Scientist: The target is an archaeal methionine--tRNA ligase: MSVSEYERISFDKFEAVDLRVAKILDAEVHQSTRKPMYKLTLDLGELGKRTIVAGIGAFYGRDELIGKKIVVVANLAPRTIAGVVSDGMLLAAEDELNVSLIVPDKDAAPGSRIH

The starting nanobody, numbered sequentially, is: QVQLQESGGGSVQAGGSLTLSCAASGYTSSISKMGWFRQAPGKENEGVAAIRIKRGKKTYADSVKGRFTISRDNAKDTVYLRMNSLKPEDTAIYYCASRLMRRQGDPFFFYWGQGTQVTVSS

Predicted starting complex, target first:
Amino acid sequence: MSVSEYERISFDKFEAVDLRVAKILDAEVHQSTRKPMYKLTLDLGELGKRTIVAGIGAFYGRDELIGKKIVVVANLAPRTIAGVVSDGMLLAAEDELNVSLIVPDKDAAPGSRIH
Amino acid sequence: QVQLQESGGGSVQAGGSLTLSCAASGYTSSISKMGWFRQAPGKENEGVAAIRIKRGKKTYADSVKGRFTISRDNAKDTVYLRMNSLKPEDTAIYYCASRLMRRQGDPFFFYWGQGTQVTVSS
């Protein structure tokens, strides 16, 4: 792939993204229609608690989400989604037929920085 | 703001065939992929087949390879799932799904249709 076809970013652009481990404390079906979105209550350790909205209900059930540690963008500008302020964004890998949450491989405390 | 409307569901005997269709409307110019998922009672949602709009790449779940074919109407935002050699295990609600080009912070991975029931009796 040529340089013109695959744009590179500087390290300072990557460093500007604040990625953190978050623990899901609660997952509540939010304005569900056919495949639920979840309103997730997250523990971000020193950054406190946060609410995000994520459209992962087609791929994850509520019970498997509670207690799960995930990776979030902690400094993304908030958005209002179906009447709820979503203050952050989780990371997921997507292929043609699946969505898979990005999680720490070994245990990491809520609020841990990701590099 | 994409609406998806499925049709073609119904009941058939094992070994039979059905063709599902899904028409997309609304803001369809941003759709990058369309596909089908299914959910049987007590089971997790399972991806069945998908087609990339721009390059036409087709992907199938192992459980349906050789039996199901996804296709797209070149002139319209409509996809089809032709299901041959149906088995009782294929009984499920089938959902059409569309993937939009990514928008910043969008929590929706897919937009979903209402679902259409497929019942395969032995």
């Amino acid at each position: 792939m040529s340089v013109s076809e695959y744009e590179r970013i500087s390290f300072d652009k990557f460093e500007a993204v604040d990625l953190r481990v978050a623990k899901i404390l609660d997952a509540e079906v939010h304005q569900s229609t056919r495949k639920p979105m979840y309103k997730l209550t997250l523990d971000l350790g020193e950054l406190g608690k946060r609410t995000i909205v994520a459209g992962i209900g087609a791929f994850y059930g509520r019970d498997e989400l509670i207690g799960k540690k995930i990776v979030v963008v902690a400094n993304l500008a908030p958005r209002t989604i179906a009447g709820v302020v979503s203050d952050g964004m989780l990371l997921a890998a997507e292929d043609e037929l699946n969505v898979s949450l990005i999680v720490p491989d070994k245990d990491a405390a809520p609020g841990s920085r990701i590099h | 703001q994409v609406q998806l409307q499925e049709s073609g569901g119904g009941s058939v005997q094992a070994g039979g065939s059905l063709t599902l269709s899904c028409a997309a409307s609304g803001y369809t110019s941003s759709i990058s992929k369309m596909g089908w998922f299914r959910q049987a009672p007590g089971k997790e949602n399972e991806g069945v087949a998908a087609i990339r709009i721009k390059r036409g790449k087709k992907t199938y779940a192992d459980s349906v390879k050789g039996r199901f074919t996804i296709s797209r109407d070149n002139a319209k935002d409509t996809v089809y799932l032709r299901m041959n050699s149906l088995k009782p295990e294929d009984t499920a609600i089938y959902y059409c799904a569309s993937r939009l080009m990514r928008r910043q912070g969008d929590p929706f991975f897919f937009y979903w249709g209402q679902g259409t029931q497929v019942t395969v009796s032995s």

Colleague: All structures and outcomes here are a model's predictions, plausible but unverified by measurement.

Scientist: Binder Lys33 pairs with target Glu94 and Glu96, Gln104 has no stable partner, and Pro107 grazes target Gly55 and Arg79. Does K33R/Q104E/P107N weaken or strengthen binding?

Colleague: It strengthens predicted binding and becomes the current lead. Arg33 keeps both salt bridges, and Glu104 hydrogen-bonds through its backbone to target Arg79. Asn107 bonds to the target backbone at Val53, Gly55, Gly88 and Leu90. That network probably helps, though no substitution is tested alone.

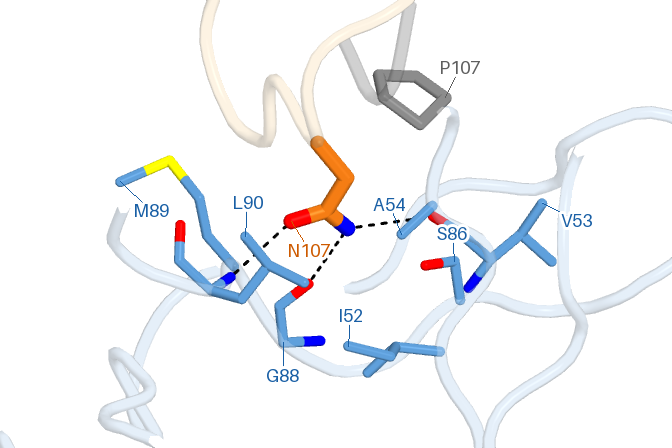
P107N near target Val53, Gly88 and Leu90, with the old side chain gray, the new orange and target residues blue. Each close-up shows one of several predicted models, with close polar atoms joined by dashes; only those that persist from model to model count as bonds in the text.

Scientist: Binder Lys58 lacks a lasting contact, Phe108 rests against target Leu90, Ala92, Glu94 and Val99, and Phe110 against target Phe59 and Val99. Would K58T/F108L/F110Y mature affinity?

Colleague: No, it erodes predicted affinity. Tyr110 adds a hydrogen bond to target Glu94, but Leu108 trades target Glu94 and Val99 for Ile56, and binder Arg33 loses its bond to the target's Glu96 backbone. The losses may outweigh the gains.

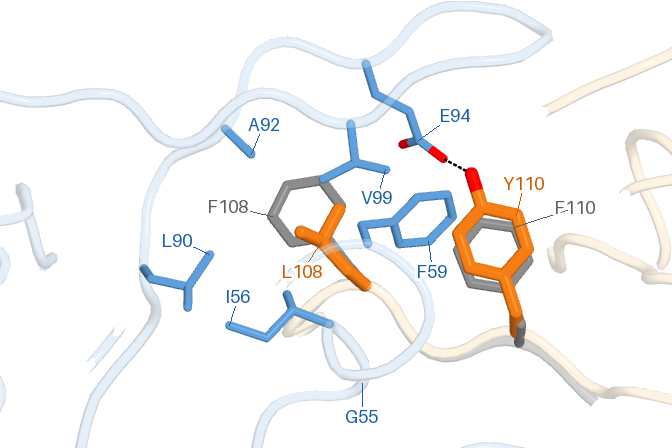
F108L/F110Y beside target Phe59, Glu94 and Val99.

Scientist: Binder Thr59 touches target Glu96 and Leu97, Glu104 bonds to target Arg79, and Phe108 covers a mostly nonpolar patch. Would T59R/E104I/F108K be an upgrade?

Colleague: No, a predicted downgrade. Arg59 gains a salt bridge to target Glu96 and Ile104 keeps the backbone bond, but Lys108 only brushes target Met37. A charged side chain probably suits that patch poorly.

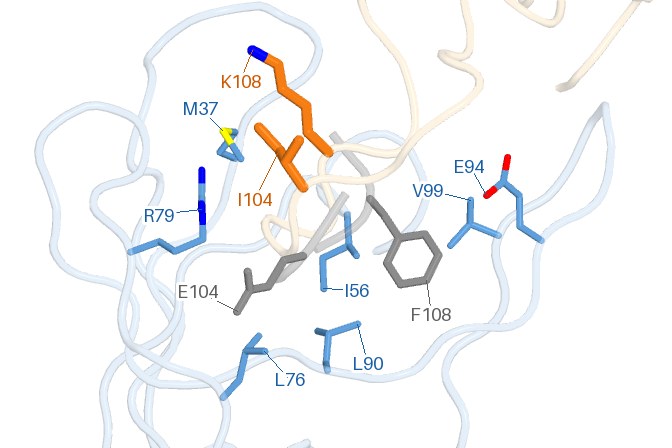
E104I/F108K with target Met37, Arg79 and Leu90.

Scientist: Binder Gly105 skims target Arg79, Asn107 holds the target backbone, and Phe109 contacts target Met37, Val53 to Gly55, and Ile81. Does G105S/N107D/F109M weaken or strengthen binding?

Colleague: Neither; predicted binding is about steady, so the current lead stays. Ser105 makes little contact, and Met109 retains only target Met37. Asp107 gives up most of the backbone bonds but forms a salt bridge with target Arg79, which may compensate.

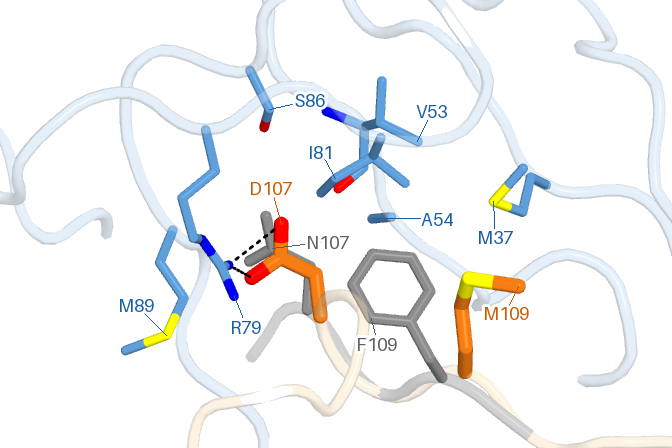
N107D/F109M among target Met37, Arg79 and Ile81.

Scientist: Binder Arg33 and Arg52 both pair with target Glu96, while Phe108 lies against target Leu90 and Val99. Would R33K/R52Y/F108V count as affinity-maturing?

Colleague: No, modelled affinity falls. Neither Lys33 nor Tyr52 forms a salt bridge with target Glu96, although binder Lys57 picks one up, and Val108 contacts only target Met37. Poorer charge pairing and reduced nonpolar contact could both contribute.

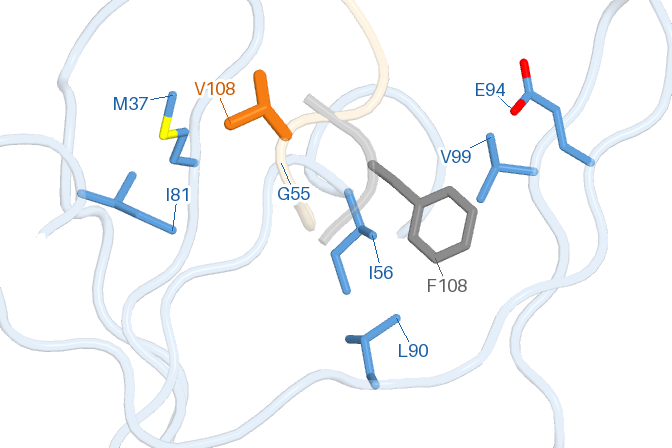
F108V near target Met37, Leu90 and Val99.

Scientist: Binder Asp106 grazes target Met89, while Phe108 and Phe109 cover the surfaces around target Leu90 and Met37. Suppose someone swaps in D106E/F108I/F109N. Is that an upgrade?

Colleague: Yes, a predicted upgrade, and it becomes the current lead. The pose shifts: Glu106 forms a salt bridge with target Lys35, Asn109 hydrogen-bonds to that lysine, and Ile108 meets target Gly55. Binder Glu104 also gains a salt bridge to target Arg79. Matching these positive charges plausibly repays the lost aromatic contacts.

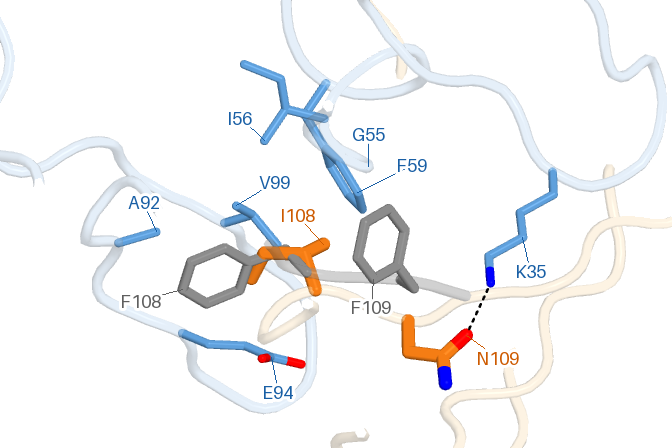
F108I/F109N with target Lys35, Gly55 and Val99.

Scientist: Binder Arg52 pairs with target Glu96, Gly105 sits loosely by target Arg79, and Ile108 touches target Gly55. Does R52Q/G105A/I108F weaken or strengthen binding?

Colleague: It weakens computed binding. Phe108 reaches target Ile56, Ala92 and Val99, but Gln52 replaces a salt bridge with a hydrogen bond. Ala105 settles against target Arg79, while binder Glu104 switches from that arginine to target Lys35. The disturbed charge pairs may be the cost.

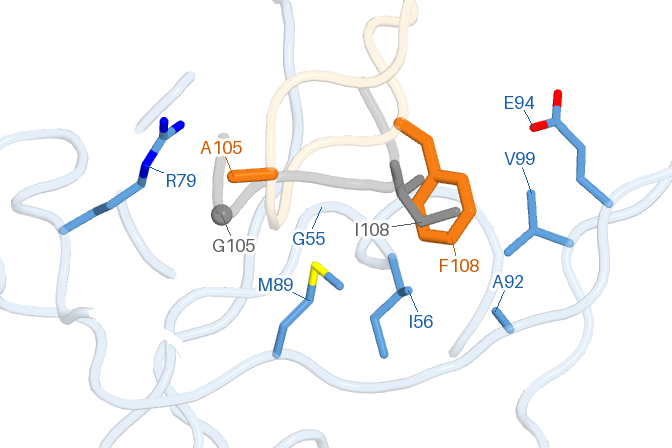
G105A/I108F beside target Ile56, Arg79 and Val99.

Scientist: Binder Arg33 bridges target Glu94 and Glu96, Ile108 meets target Gly55, and Tyr111 leans on target Lys35. Would R33E/I108V/Y111W mature affinity?

Colleague: No, it sharply erodes predicted affinity. Val108 adds contact with target Val99 and Trp111 with target Arg34, but Glu33 loses the salt bridges and backbone bonds. Placing a negative charge against an acidic stretch is the likeliest problem.

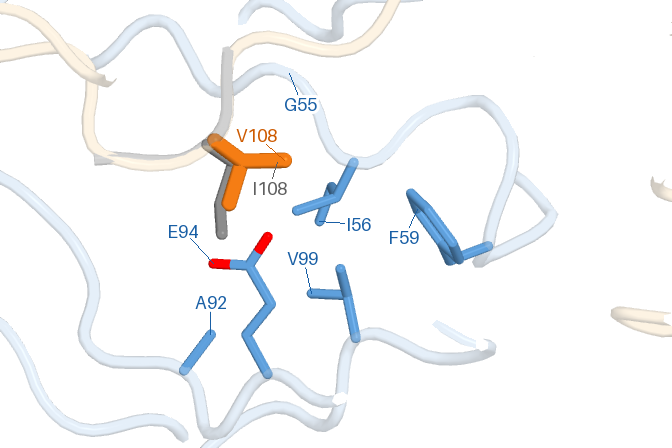
I108V near target Gly55 and Val99.

Scientist: Binder Arg103 has no regular partner, Ile108 touches target Gly55, and Phe110 lies against target Phe59 and Glu94. Would R103Q/I108L/F110Y be an upgrade?

Colleague: No, more of a wash in the predictions, and it isn't kept. Gln103 stays free, Leu108 exchanges target Gly55 for Val99, and Tyr110 adds a hydrogen bond to target Glu94. That bond may only repay the cost of taking polar groups out of water.

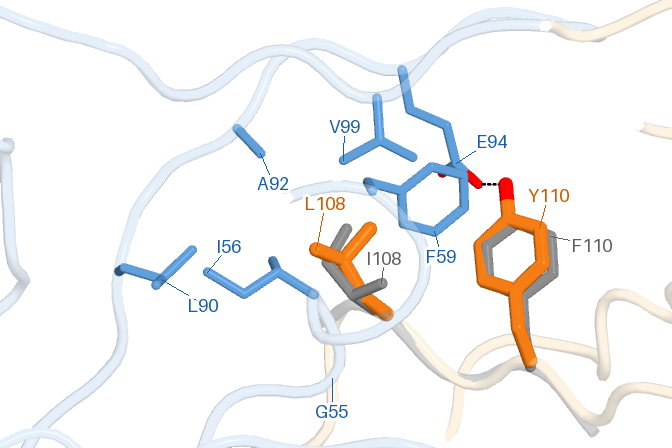
I108L/F110Y among target Phe59, Glu94 and Val99.

Scientist: Binder Arg55 brushes target Met1, Thr59 contacts target Glu96 and Leu97, and Glu104 pairs with target Arg79. Does R55F/T59I/E104Q weaken or strengthen binding?

Colleague: It greatly weakens predicted binding. Phe55 finds no stable partner and Ile59 keeps threonine's contacts, while Gln104 hardly reaches target Arg79. Glutamine has glutamate's size without its charge, so the lost salt bridge is the main suspect.

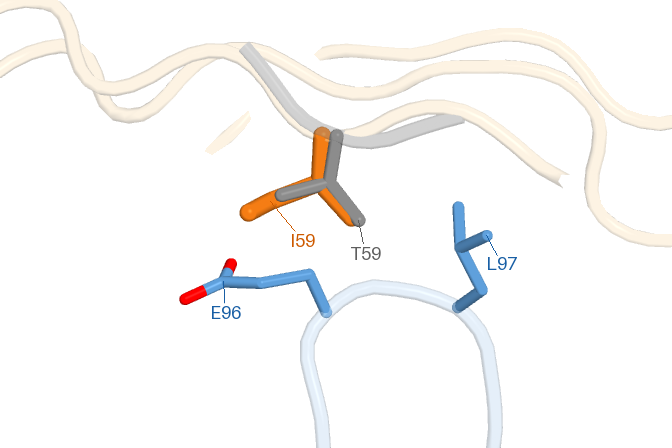
T59I beside target Glu96 and Leu97.

Scientist: Binder Arg103 is unengaged, Gly105 skims target Arg79, and Asn107 touches target Met89 and bonds to the target's Leu90 backbone. Would R103N/G105R/N107L be affinity-maturing?

Colleague: No, expected affinity drops. Asn103 stays unengaged, and Leu107 loses the hydrogen bond. Arg105 bonds to the target's Ala77 backbone but brings positive charge beside target Arg79, which no longer pairs with binder Glu104. Repulsion and the missing bond probably both count.

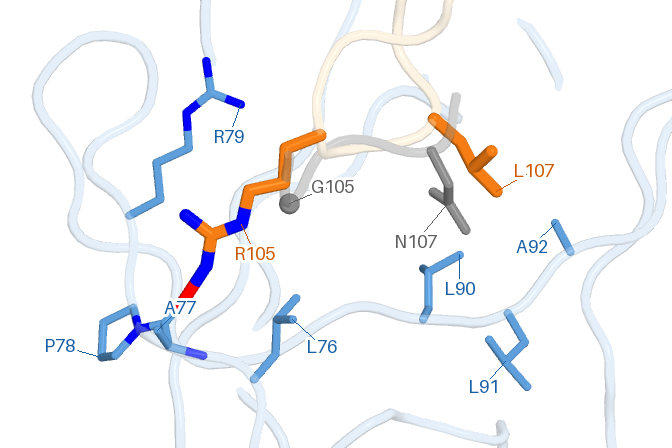
G105R/N107L with target Ala77, Arg79 and Leu90.

Scientist: Binder Gly105 grazes target Leu76, Glu106 pairs with target Lys35, and Phe110 rests on target Phe59 and Glu94. Would swapping in G105S/E106D/F110Q be an upgrade?

Colleague: No, a large predicted downgrade. Ser105 and Gln110 make only glancing contacts, and Asp106 keeps target Ile81 but loses the salt bridge. Aspartate may be too short to reach the lysine, and glutamine is probably a poor stand-in for a nonpolar ring.

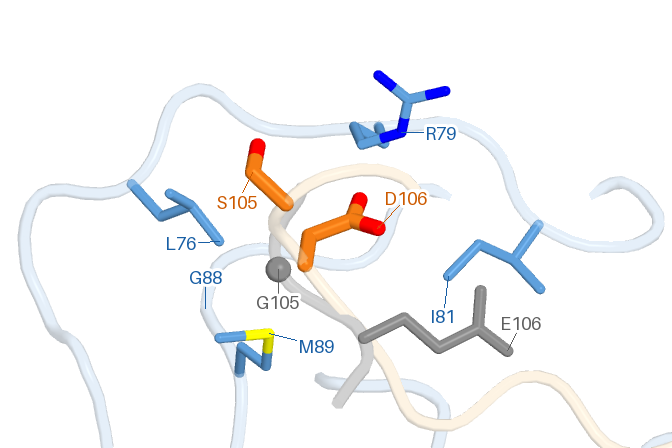
G105S/E106D near target Leu76, Ile81 and Met89, with the old binder laid onto the new pose.

Scientist: Binder Arg99 forms a salt bridge with target Glu94, Ile108 meets target Gly55, and Tyr111 touches target Lys35. Does R99Y/I108G/Y111F weaken or strengthen binding?

Colleague: It weakens modelled binding severely. Phe111 keeps its contact, but Tyr99 cannot form the salt bridge and Gly108 offers no side chain. The pose shifts, breaking binder Glu104's salt bridge and Asn109's hydrogen bond. The loop may have lost the supports that position it.

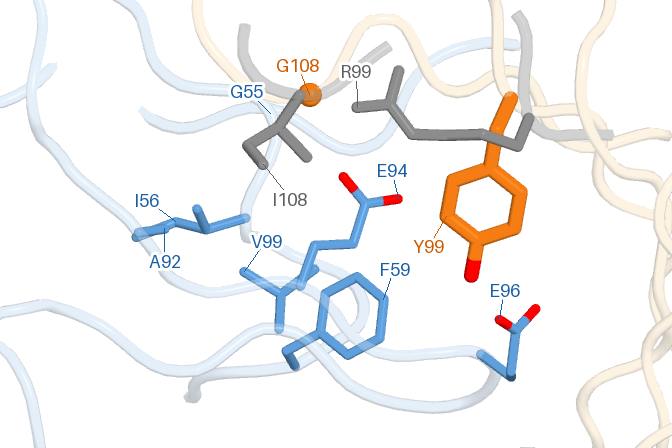
R99Y/I108G beside target Gly55, Glu94 and Glu96.

Scientist: Binder Arg99 and Tyr111 have those same partners, and Asn107 engages target Met89 and Leu90. Would R99Y/N107H/Y111F mature affinity?

Colleague: No, predicted affinity falls steeply. Phe111 still touches target Lys35, but Tyr99 and His107 merely skim the target, losing the salt bridge and backbone bond. Both R99Y variants fare badly, suggesting that arginine's charge matters, though both also carry Y111F and another substitution.

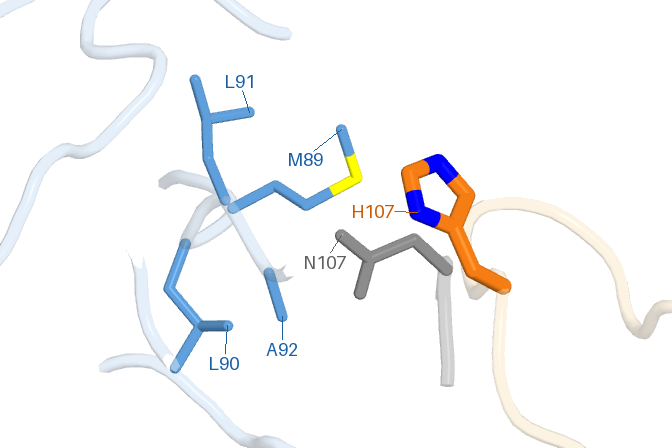
N107H near target Met89 and Leu90.

Scientist: Binder Arg33 grips target Glu94 through Glu96, Gly105 brushes target Leu76, and Asn109 bonds to target Lys35. Would R33Y/G105S/N109K be an upgrade?

Colleague: No, a major computed downgrade. Ser105 rests against target Leu76, but Tyr33 loses the salt bridges and Lys109 finds no partner. Binder Glu106 also stops pairing with target Lys35. Removing positive charge near acids while adding it near a lysine probably hurts at both sites.

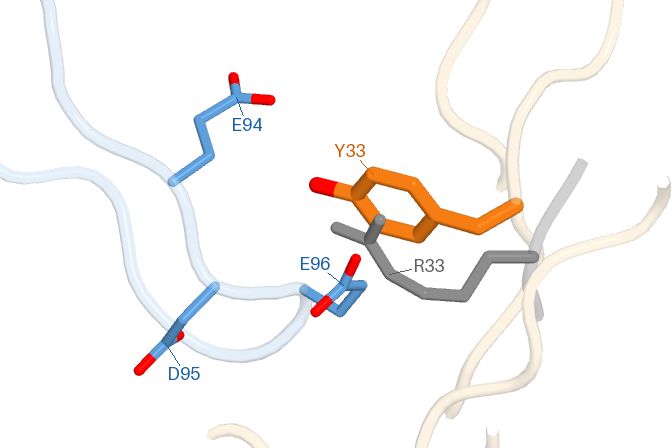
R33Y with target Glu94, Asp95 and Glu96.

Scientist: Binder Ser32 and Arg103 make no consistent contact, and Ile108 touches target Gly55. Does S32I/R103Q/I108L weaken or strengthen binding?

Colleague: It strengthens predicted binding and becomes the current lead. Leu108 reaches both target Gly55 and Val99, perhaps fitting more snugly, while Ile32 and Gln103 have no stable target partners. Yet R103Q/I108L brings no gain alongside F110Y, so the contacts don't fully explain this result.

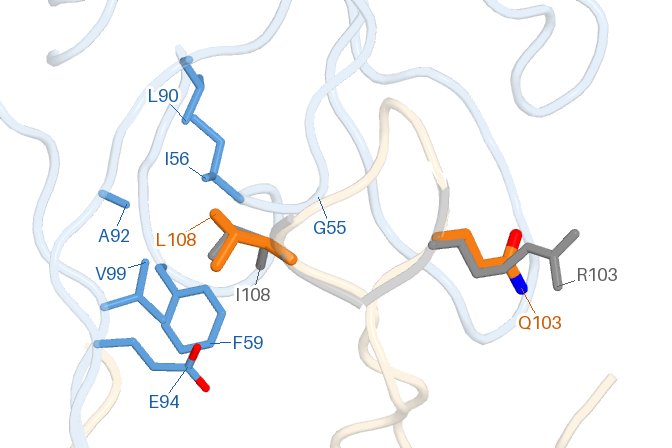
R103Q/I108L with target Gly55, Phe59 and Val99.

Scientist: Which design is best overall?

Colleague: That one, carrying S32I/K33R/R103Q/Q104E/D106E/P107N/F108L/F109N and predicted to bind far better than the start: QVQLQESGGGSVQAGGSLTLSCAASGYTSSIIRMGWFRQAPGKENEGVAAIRIKRGKKTYADSVKGRFTISRDNAKDTVYLRMNSLKPEDTAIYYCASRLMRQEGENLNFYWGQGTQVTVSS

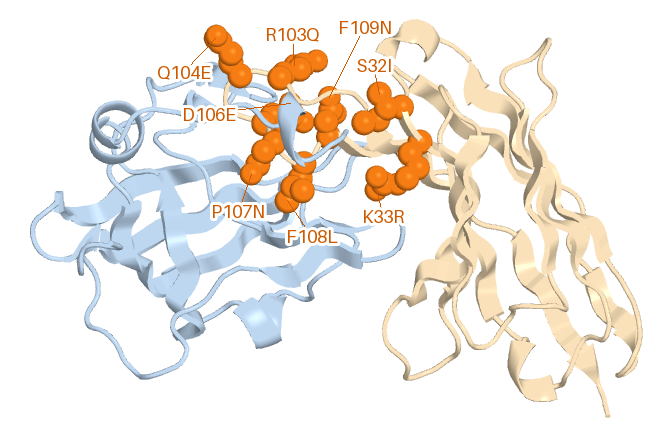
The whole final complex, with the target pale blue, the binder pale orange and side chains that differ from the start as orange spheres.

Scientist: What does this target want from a binder?

Colleague: The predictions favor matching charge in two regions. Binder Arg33, Arg52 and Arg99 meet the target's acidic Glu94 and Glu96. Binder Glu104 and Glu106 pair with target Arg79 and Lys35, respectively, with neutral Asn109 also bonding to that lysine. At binder position 107, a small polar side chain such as asparagine can hold the target backbone.

They also favor nonpolar contact around target Gly55, Phe59 and Val99, supplied by binder Leu108 and Phe110 together with framework Phe37 and Trp112.

Because the substitutions come in groups, rules for single positions remain inferences. Still, the predictions argue against neutralizing or reversing the paired charges, shortening binder Glu106, replacing Phe110's ring with a polar chain, or putting positive charge at binder positions 105, 108 or 109.